Mutating a nanobody against an anti-sigma factor antagonist

The target, an anti-sigma factor antagonist from Streptosporangium: MRKLQGWEGQGRKLDTSIEDGPESAFTATSGLHGTTLVVRASGELDYCHTSVLRAELGRAWEGLRSPTLILDLSALTFCDSSGIGELLQARHHGLEEGVRLILTGVQGNLARRLNLAGLTQVFEVFPSLTEALEVA

The starting nanobody: EVQLVESGGGLVQPGRSLTLSCAASGFTFSSLYMGWYRQAPGKQRELVAAINKRGTFYADSVKGRFTISRDNAKNSIYLQMNSLRPEDTALYYCARYEVSGSGPPGDVWGQGTQVTVSS

Structure prediction before any mutation:
């Protein structure tokens, strides 16, 4: 729903155009590998897009078929402090719900930011989705 | 710390039932979840069933046939296995996924109990 503000009642006041840039700098999608739910995040995870990841994770928590969720970050191109905060909130929520959160594809900018923040040991990280699925 | 001991395995004919038990001894800390895994010869270990404070989870291959349950007073979990099939033959492990306050989570495993389903 909505980003229907540009479409509200054919409201001529708030015609939101896609011409200002790519329709989405960040996407999050979910899929099942056996019983293990995998959420893949792509693009730039920043202040403007943490709610997109949060919404997708919310749906994922409700759709779990095992007590393990894998968050595949291999297609992430950017992550700032707001993005790191969202990952920490996901970890906290998993602990509250009894769900194991595994990250994969922690590389480049994200790996450096986690290391500099002293958070590398906080998350359970595997180098690849294949390896993460073997322990899930 | 905690030790996990499985029991209840054995040799049974297809279609029969078994109940596996897993008792924890020693002091237990906060567990994220508890569950049953199995490993057939030459295969990877797989999750069979798990239970956390919000509910239960099952592998597709056992849904409707297996039931996990918990007795918190006895610090134990159980796996009721009905309508057993030869493909259920495996070493069954009990596991707890523990969290420490400051470190990464870690698994605690039992030694396993063998279930063999053969005509």
């Amino acid at each position: 729903m909505r980003k229907l503000q540009g479409w509200e009642g054919q409201g001529r006041k708030l015609d939101t155009s896609i011409e200002d840039g790519p329709e989405s700098a960040f996407t999050a999608t979910s899929g099942l590998h056996g019983t293990t739910l995998v959420v893949r995040a792509s693009g730039e995870l920043d202040y403007c897009h943490t709610s997109v990841l949060r919404a997708e994770l919310g749906r994922a928590w409700e759709g779990l078929r095992s007590p393990t969720l894998i968050l595949d970050l291999s297609a992430l191109t950017f992550c700032d402090s707001s993005g790191i905060g969202e990952l920490l909130q996901a970890r906290h929520h998993g602990l509250e719900e009894g769900v194991r959160l595994i990250l994969t594809g922690v590389q480049g900018n994200l790996a450096r930011r986690l290391n500099l923040a002293g958070l590398t040991q906080v998350f359970e990280v595997f180098p690849s989705l294949t390896e993460a699925l073997e322990v899930a | 710390e905690v030790q996990l001991v499985e029991s209840g395995g054995g040799l049974v004919q297809p279609g029969r039932s078994l109940t596996l038990s897993c008792a924890a001894s020693g002091f237990t800390f906060s567990s994220l979840y508890m569950g049953w895994y199995r490993q057939a010869p030459g295969k990877q270990r797989e999750l069979v069933a798990a239970i956390n404070k919000r509910g239960t989870f099952y592998a597709d291959s056992v849904k409707g046939r297996f039931t996990i349950s918990r007795d918190n007073a006895k610090n134990s979990i159980y796996l009721q296995m009905n309508s057993l099939r030869p493909e259920d033959t495996a070493l069954y492990y009990c596991a707890r996924y523990e969290v420490s306050g400051s470190g990464p989570p870690g698994d605690v495993w039992g030694q396993g109990t063998q279930v063999t389903v053969s005509s």

The site centres on two stretches of the target, L64 to P67 and L95 to R100, with Q121 to E124 alongside. Numbering runs sequentially along each chain, not by an antibody scheme. All structures and binding effects here are computed predictions, not laboratory measurements. Every mutation is in the binder, and each design is built from and compared with the best so far, called the reference.

Design 1. Problem: Binder F57, in CDR2, lies against target L64, R65, S66 and P67, while its neighbour Y58 makes no lasting contact. F57L with Y58H: keep or toss? Solution: Toss; predicted binding is far worse. No reliable pose emerges. Leucine may cover that loop less well than a ring, though either mutation could be responsible.

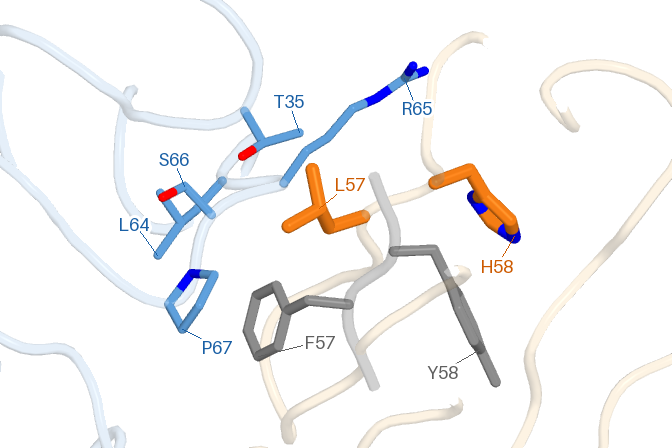
F57L and Y58H near target L64 to P67, with old side chains gray, new ones orange and target residues blue. The close-ups each come from a single predicted structure, whose polar contacts are dashed; some don't hold up in repeat predictions, and the text doesn't count them.

Design 2. Problem: Binder Y33, in CDR1, touches target P67 and R100, and binder F57 covers the P67 loop. Is the Y33W, F57A variant going to bind worse? Solution: Yes, far worse in the prediction. Its placement becomes uncertain. Tryptophan may crowd the site, or alanine may leave the loop bare.

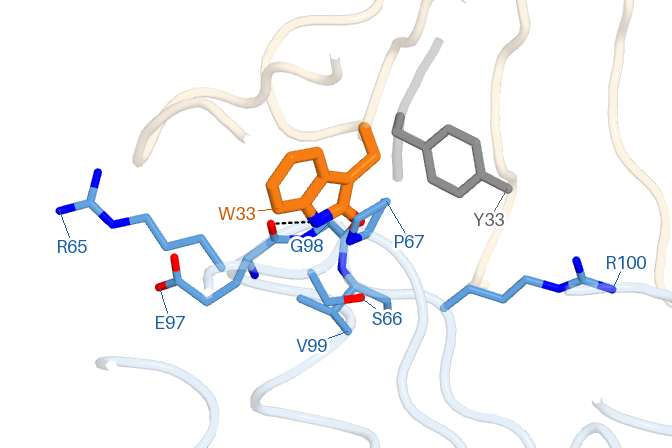
Y33W among target P67, G98 and R100.

Design 3. Problem: Binder Y97, in CDR3, rests on target R100 and hydrogen-bonds to it and to target E124. Does Y97E improve binding? Solution: No, modelled binding is much worse, with no dependable pose. Glutamate could pair with arginine, but it gives up the ring and may repel E124.

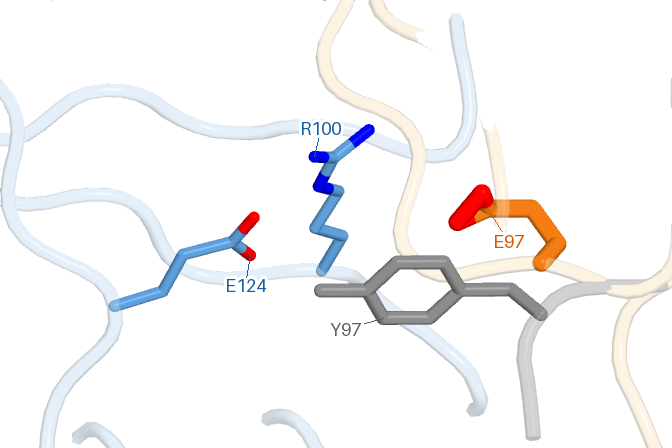
Y97E laid onto the earlier pose, beside target R100 and E124.

Design 4. Problem: Binder L32, in CDR1, nestles against target L95, G98, V99 and R100. Keep or toss L32S? Solution: Toss; computed binding falls sharply. The nanobody finds no clear position, probably because small, polar serine cannot replace leucine's hydrophobic contact.

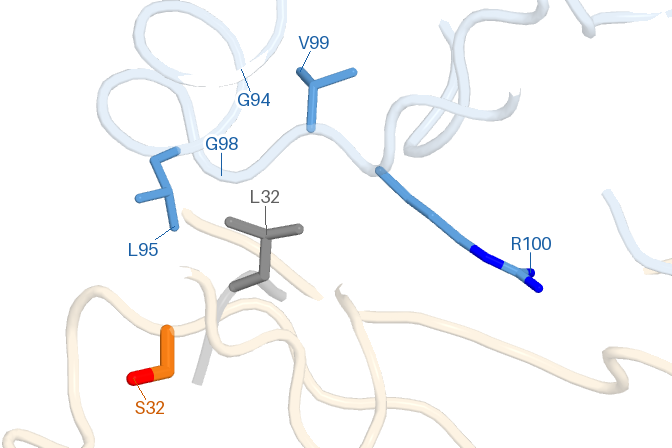
L32S facing target L95, G98, V99 and R100.

Design 5. Problem: L32P replaces that same leucine beside target L95 and G98 to R100. Will this variant bind worse? Solution: Yes, it is predicted to. The pose is again unresolved. Proline is nonpolar, but its short reach and constrained backbone may suit this loop poorly.

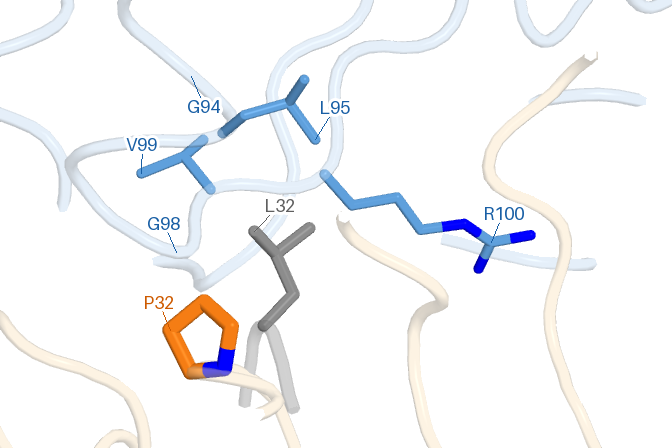
L32P facing target L95, G98, V99 and R100.

Design 6. Problem: Binder Y97 engages target R100 and E124, while D107, also in CDR3, only grazes R100. Does Y97N with D107G improve binding? Solution: No, expected binding worsens, and no convincing complex forms. Losing the ring or loosening the loop with glycine could each explain it.

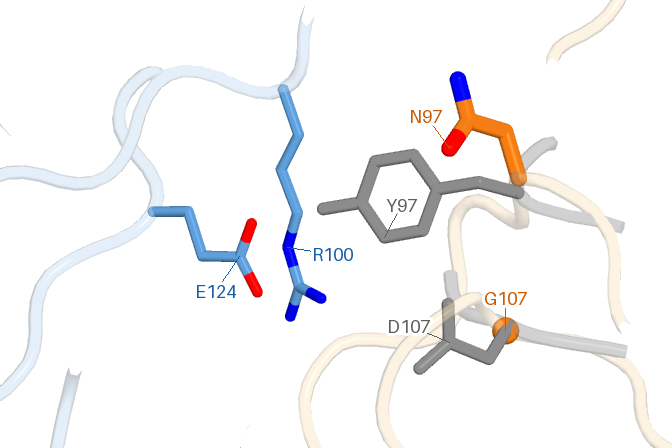
Y97N and D107G laid onto the earlier pose, near target R100 and E124.

Design 7. Problem: Binder L32 meets the target patch around L95, and binder Y97 meets target R100 and E124. L32Y with Y97L: keep or toss? Solution: Toss; predicted binding drops steeply. The pose is unreliable. Tyrosine may be too bulky at 32, and leucine lacks the ring and hydroxyl at 97, but these effects cannot be separated.

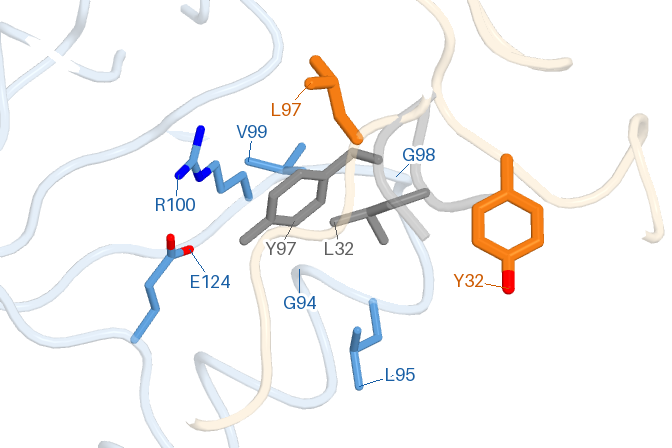
L32Y and Y97L laid onto the earlier pose, near target L95, R100 and E124.

Design 8. Problem: Binder R54, in CDR2, leans on target E97 and forms a salt bridge with it. Is the R54K variant going to bind worse? Solution: No, it is predicted to bind better, and becomes the reference. Lysine keeps both the packing and the salt bridge, so the contacts do not explain the gain.

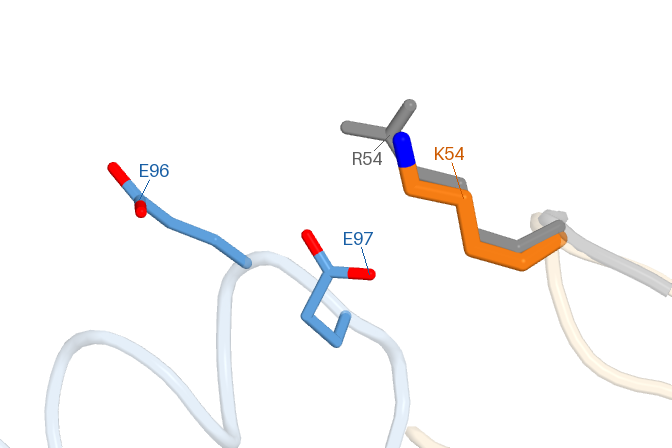
R54K beside target E96 and E97.

Design 9. Problem: In this reference, binder D107 forms a salt bridge with target R100 but sits near the target's negative E124. Binder S30, in CDR1, has no stable contact. Does S30T with D107L improve binding? Solution: Yes, modelled binding improves, and both mutations carry forward. T30 stays unengaged, while L107 lies against R100. Binder L47 gains target P67, binder L32 loses target V99 and R100, and binder K53 loses its packing against target E96. Trading charge repulsion for nonpolar contact plausibly helps, though this design alone cannot assign credit.

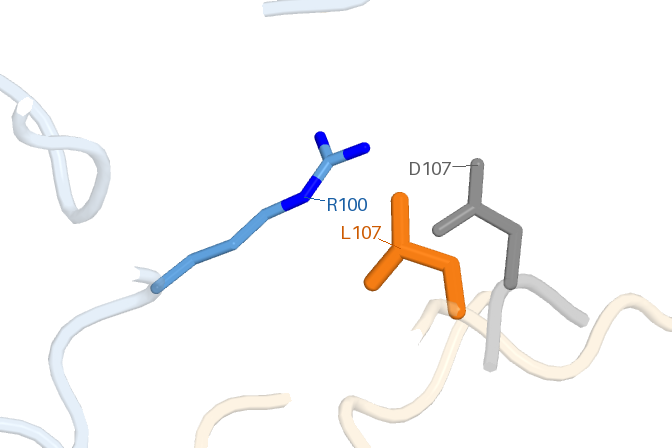
D107L beside target R100.

Design 10. Problem: Binder Y33 still sits against target P67 and R100. Y33K: keep or toss? Solution: Toss; computed binding is far weaker, with no settled pose. Lysine removes a flat surface from the proline and probably brings positive charge too near the arginine.

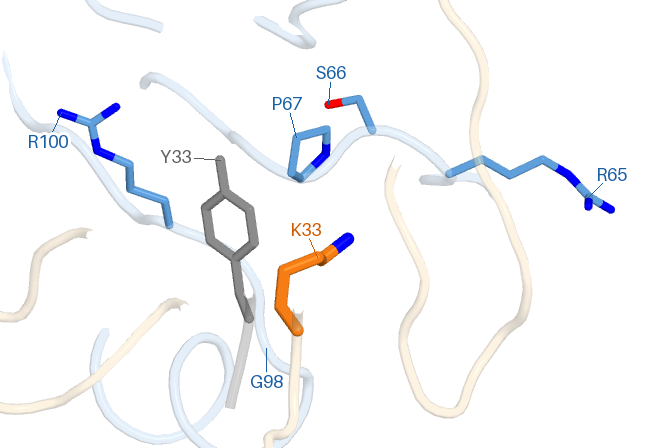
Y33K among target P67, G98 and R100.

Design 11. Problem: Y33F removes only the hydroxyl from the ring touching target P67 and R100. Will it bind worse? Solution: No, better by prediction, making it the new reference. F33 keeps both contacts, suggesting that the ring is what matters. The contacts leave open why losing the hydroxyl helps.

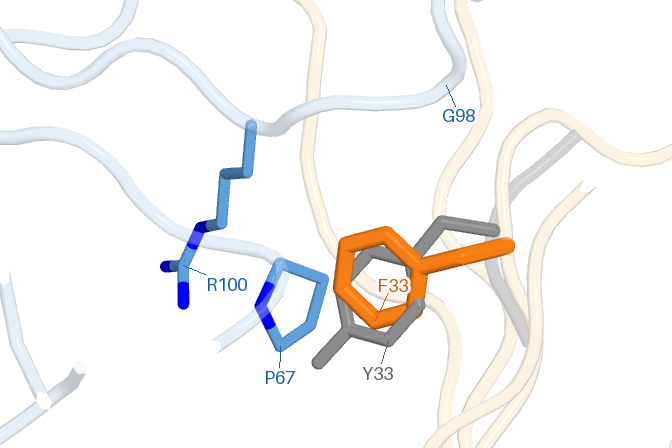
Y33F beside target P67, G98 and R100.

Design 12. Problem: Binder L107 rests against target R100. Does L107W improve binding? Solution: No, it makes predicted binding much worse. No trustworthy pose remains. Tryptophan often stacks well on arginine, but may be too large here.

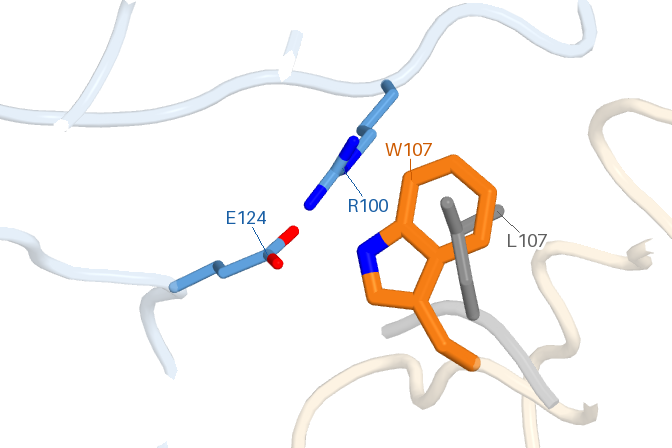
L107W laid onto the earlier pose, near target R100 and E124.

Design 13. Problem: L107D swaps the leucine on target R100 back to aspartate. Keep or toss? Solution: Toss; modelled binding worsens. D107 holds no steady contact. Binder L47 shifts from target P67 to S66, and binder Q44 leaves target E134, while binder L32 and K53 regain target V99 and E96, respectively. Because T30 stays in place, this reversal shows that leucine itself contributes, probably through its packing.

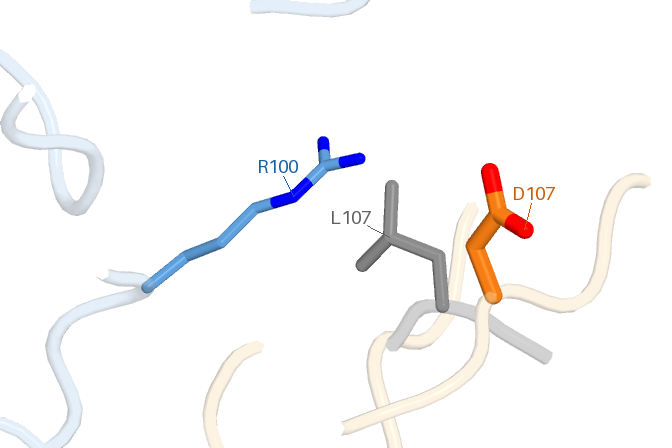
L107D beside target R100.

Design 14. Problem: Binder F33 contacts target P67 and R100. Is the F33V variant going to bind worse? Solution: Yes, it is expected to bind far worse, and its pose is uncertain. Valine is hydrophobic too, but is probably too short to reach both partners.

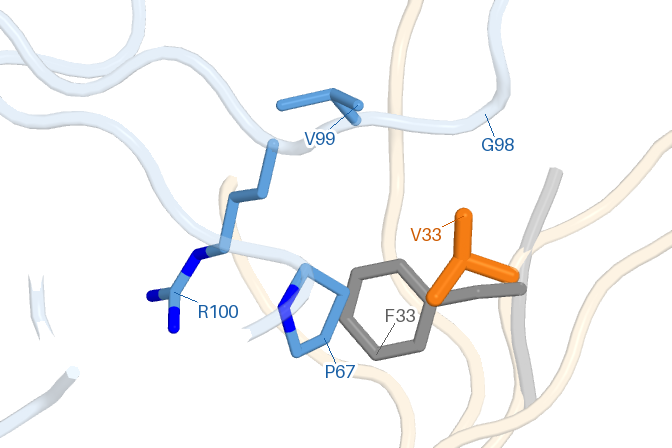
F33V laid onto the earlier pose, near target P67 and R100.

Design 15. Problem: Binder F57 covers target L64 to P67, and binder P105, in CDR3, touches target F123. Does F57Q with P105L improve binding? Solution: No, computed binding deteriorates greatly, leaving no clear placement. Polar glutamine may be a poor substitute for the ring, and losing proline may reshape CDR3.

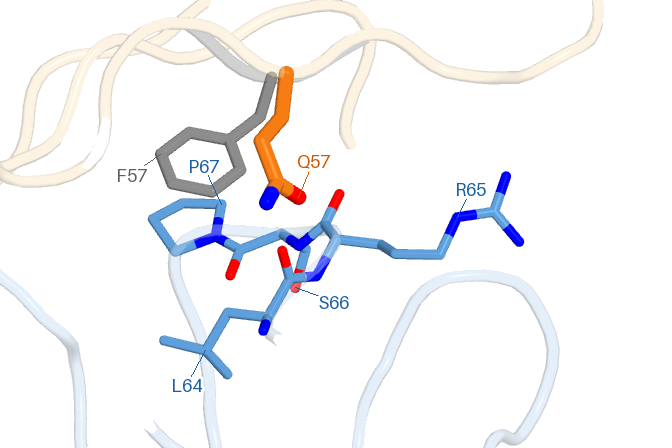
F57Q laid onto the earlier pose, against target L64 to P67.

Design 16. Problem: Binder P105 and L107 touch target F123 and R100, respectively. P105G with L107I: keep or toss? Solution: Toss; predicted binding is far worse. G105 makes backbone-to-backbone hydrogen bonds with target Q121 and V122, but I107 hardly reaches R100. Binder L32 slides from target L95 to E96, and binder F33 trades target R100 for G98. Binder Y37 gains a hydrogen bond to R100, while binder N52 loses one to target E97's backbone. The new bonds apparently cannot repay the disturbed packing.

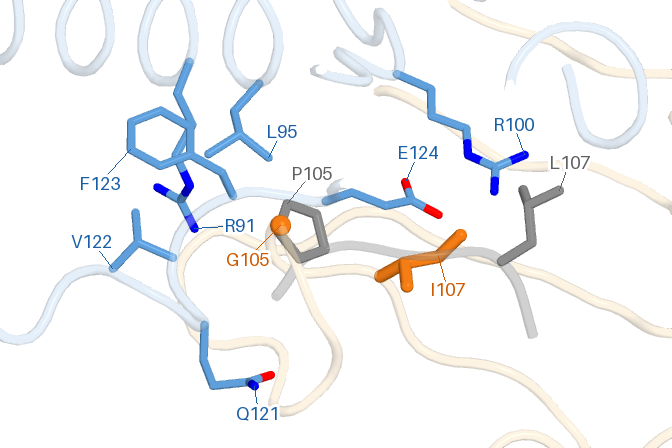
P105G and L107I near target R100 and Q121 to E124.

Design 17. Problem: Binder Y97 and L107 both press against target R100. Will the Y97H, L107F variant bind worse? Solution: Yes, far worse in the model. Both new residues still pack against R100, H97 adds a hydrogen bond to it, and binder Q44 gains one to target E134. These contacts do not account for the loss.

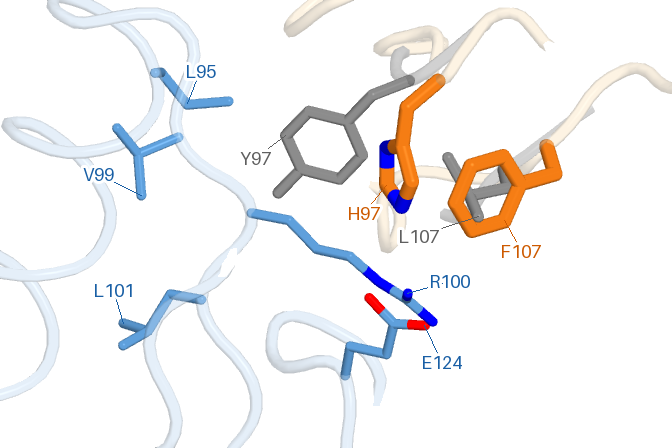
Y97H and L107F near target R100 and E124.

The best overall is design 11, which carries S30T, Y33F, R54K and D107L. It has a confidently modelled interface and is predicted to bind far better than the starting nanobody.

Its sequence: EVQLVESGGGLVQPGRSLTLSCAASGFTFTSLFMGWYRQAPGKQRELVAAINKKGTFYADSVKGRFTISRDNAKNSIYLQMNSLRPEDTALYYCARYEVSGSGPPGLVWGQGTQVTVSS

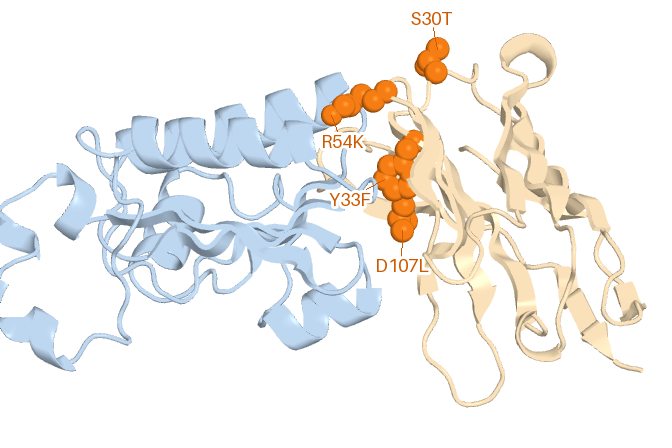
The final complex, with the target pale blue, the binder pale orange and the mutated side chains as orange spheres.

So what does this target want? The predictions favor nonpolar and aromatic side chains around its P67 and R100. On the binder, that means phenylalanine at 33 to touch both, with tyrosine at 97 and leucine at 107 against R100. Even beside this arginine, leucine outperforms aspartate. Binder L32 covers target L95 and G98, and binder F57 covers target L64 to P67, although F57 is only ever mutated alongside another residue.

Polar contacts complete the modelled interface. Lysine is favored over arginine at binder position 54, beside target E97. Binder N52 and K53 hydrogen-bond to the target backbone from E96 to G98, and binder D60 pairs with target R65, though these positions go untested.

The predictions argue against serine or proline at binder position 32, lysine or valine at 33, glutamate at 97, and aspartate or tryptophan at 107. Every design that replaces binder F57, Y97 or P105 also fares worse, even when it gains hydrogen bonds.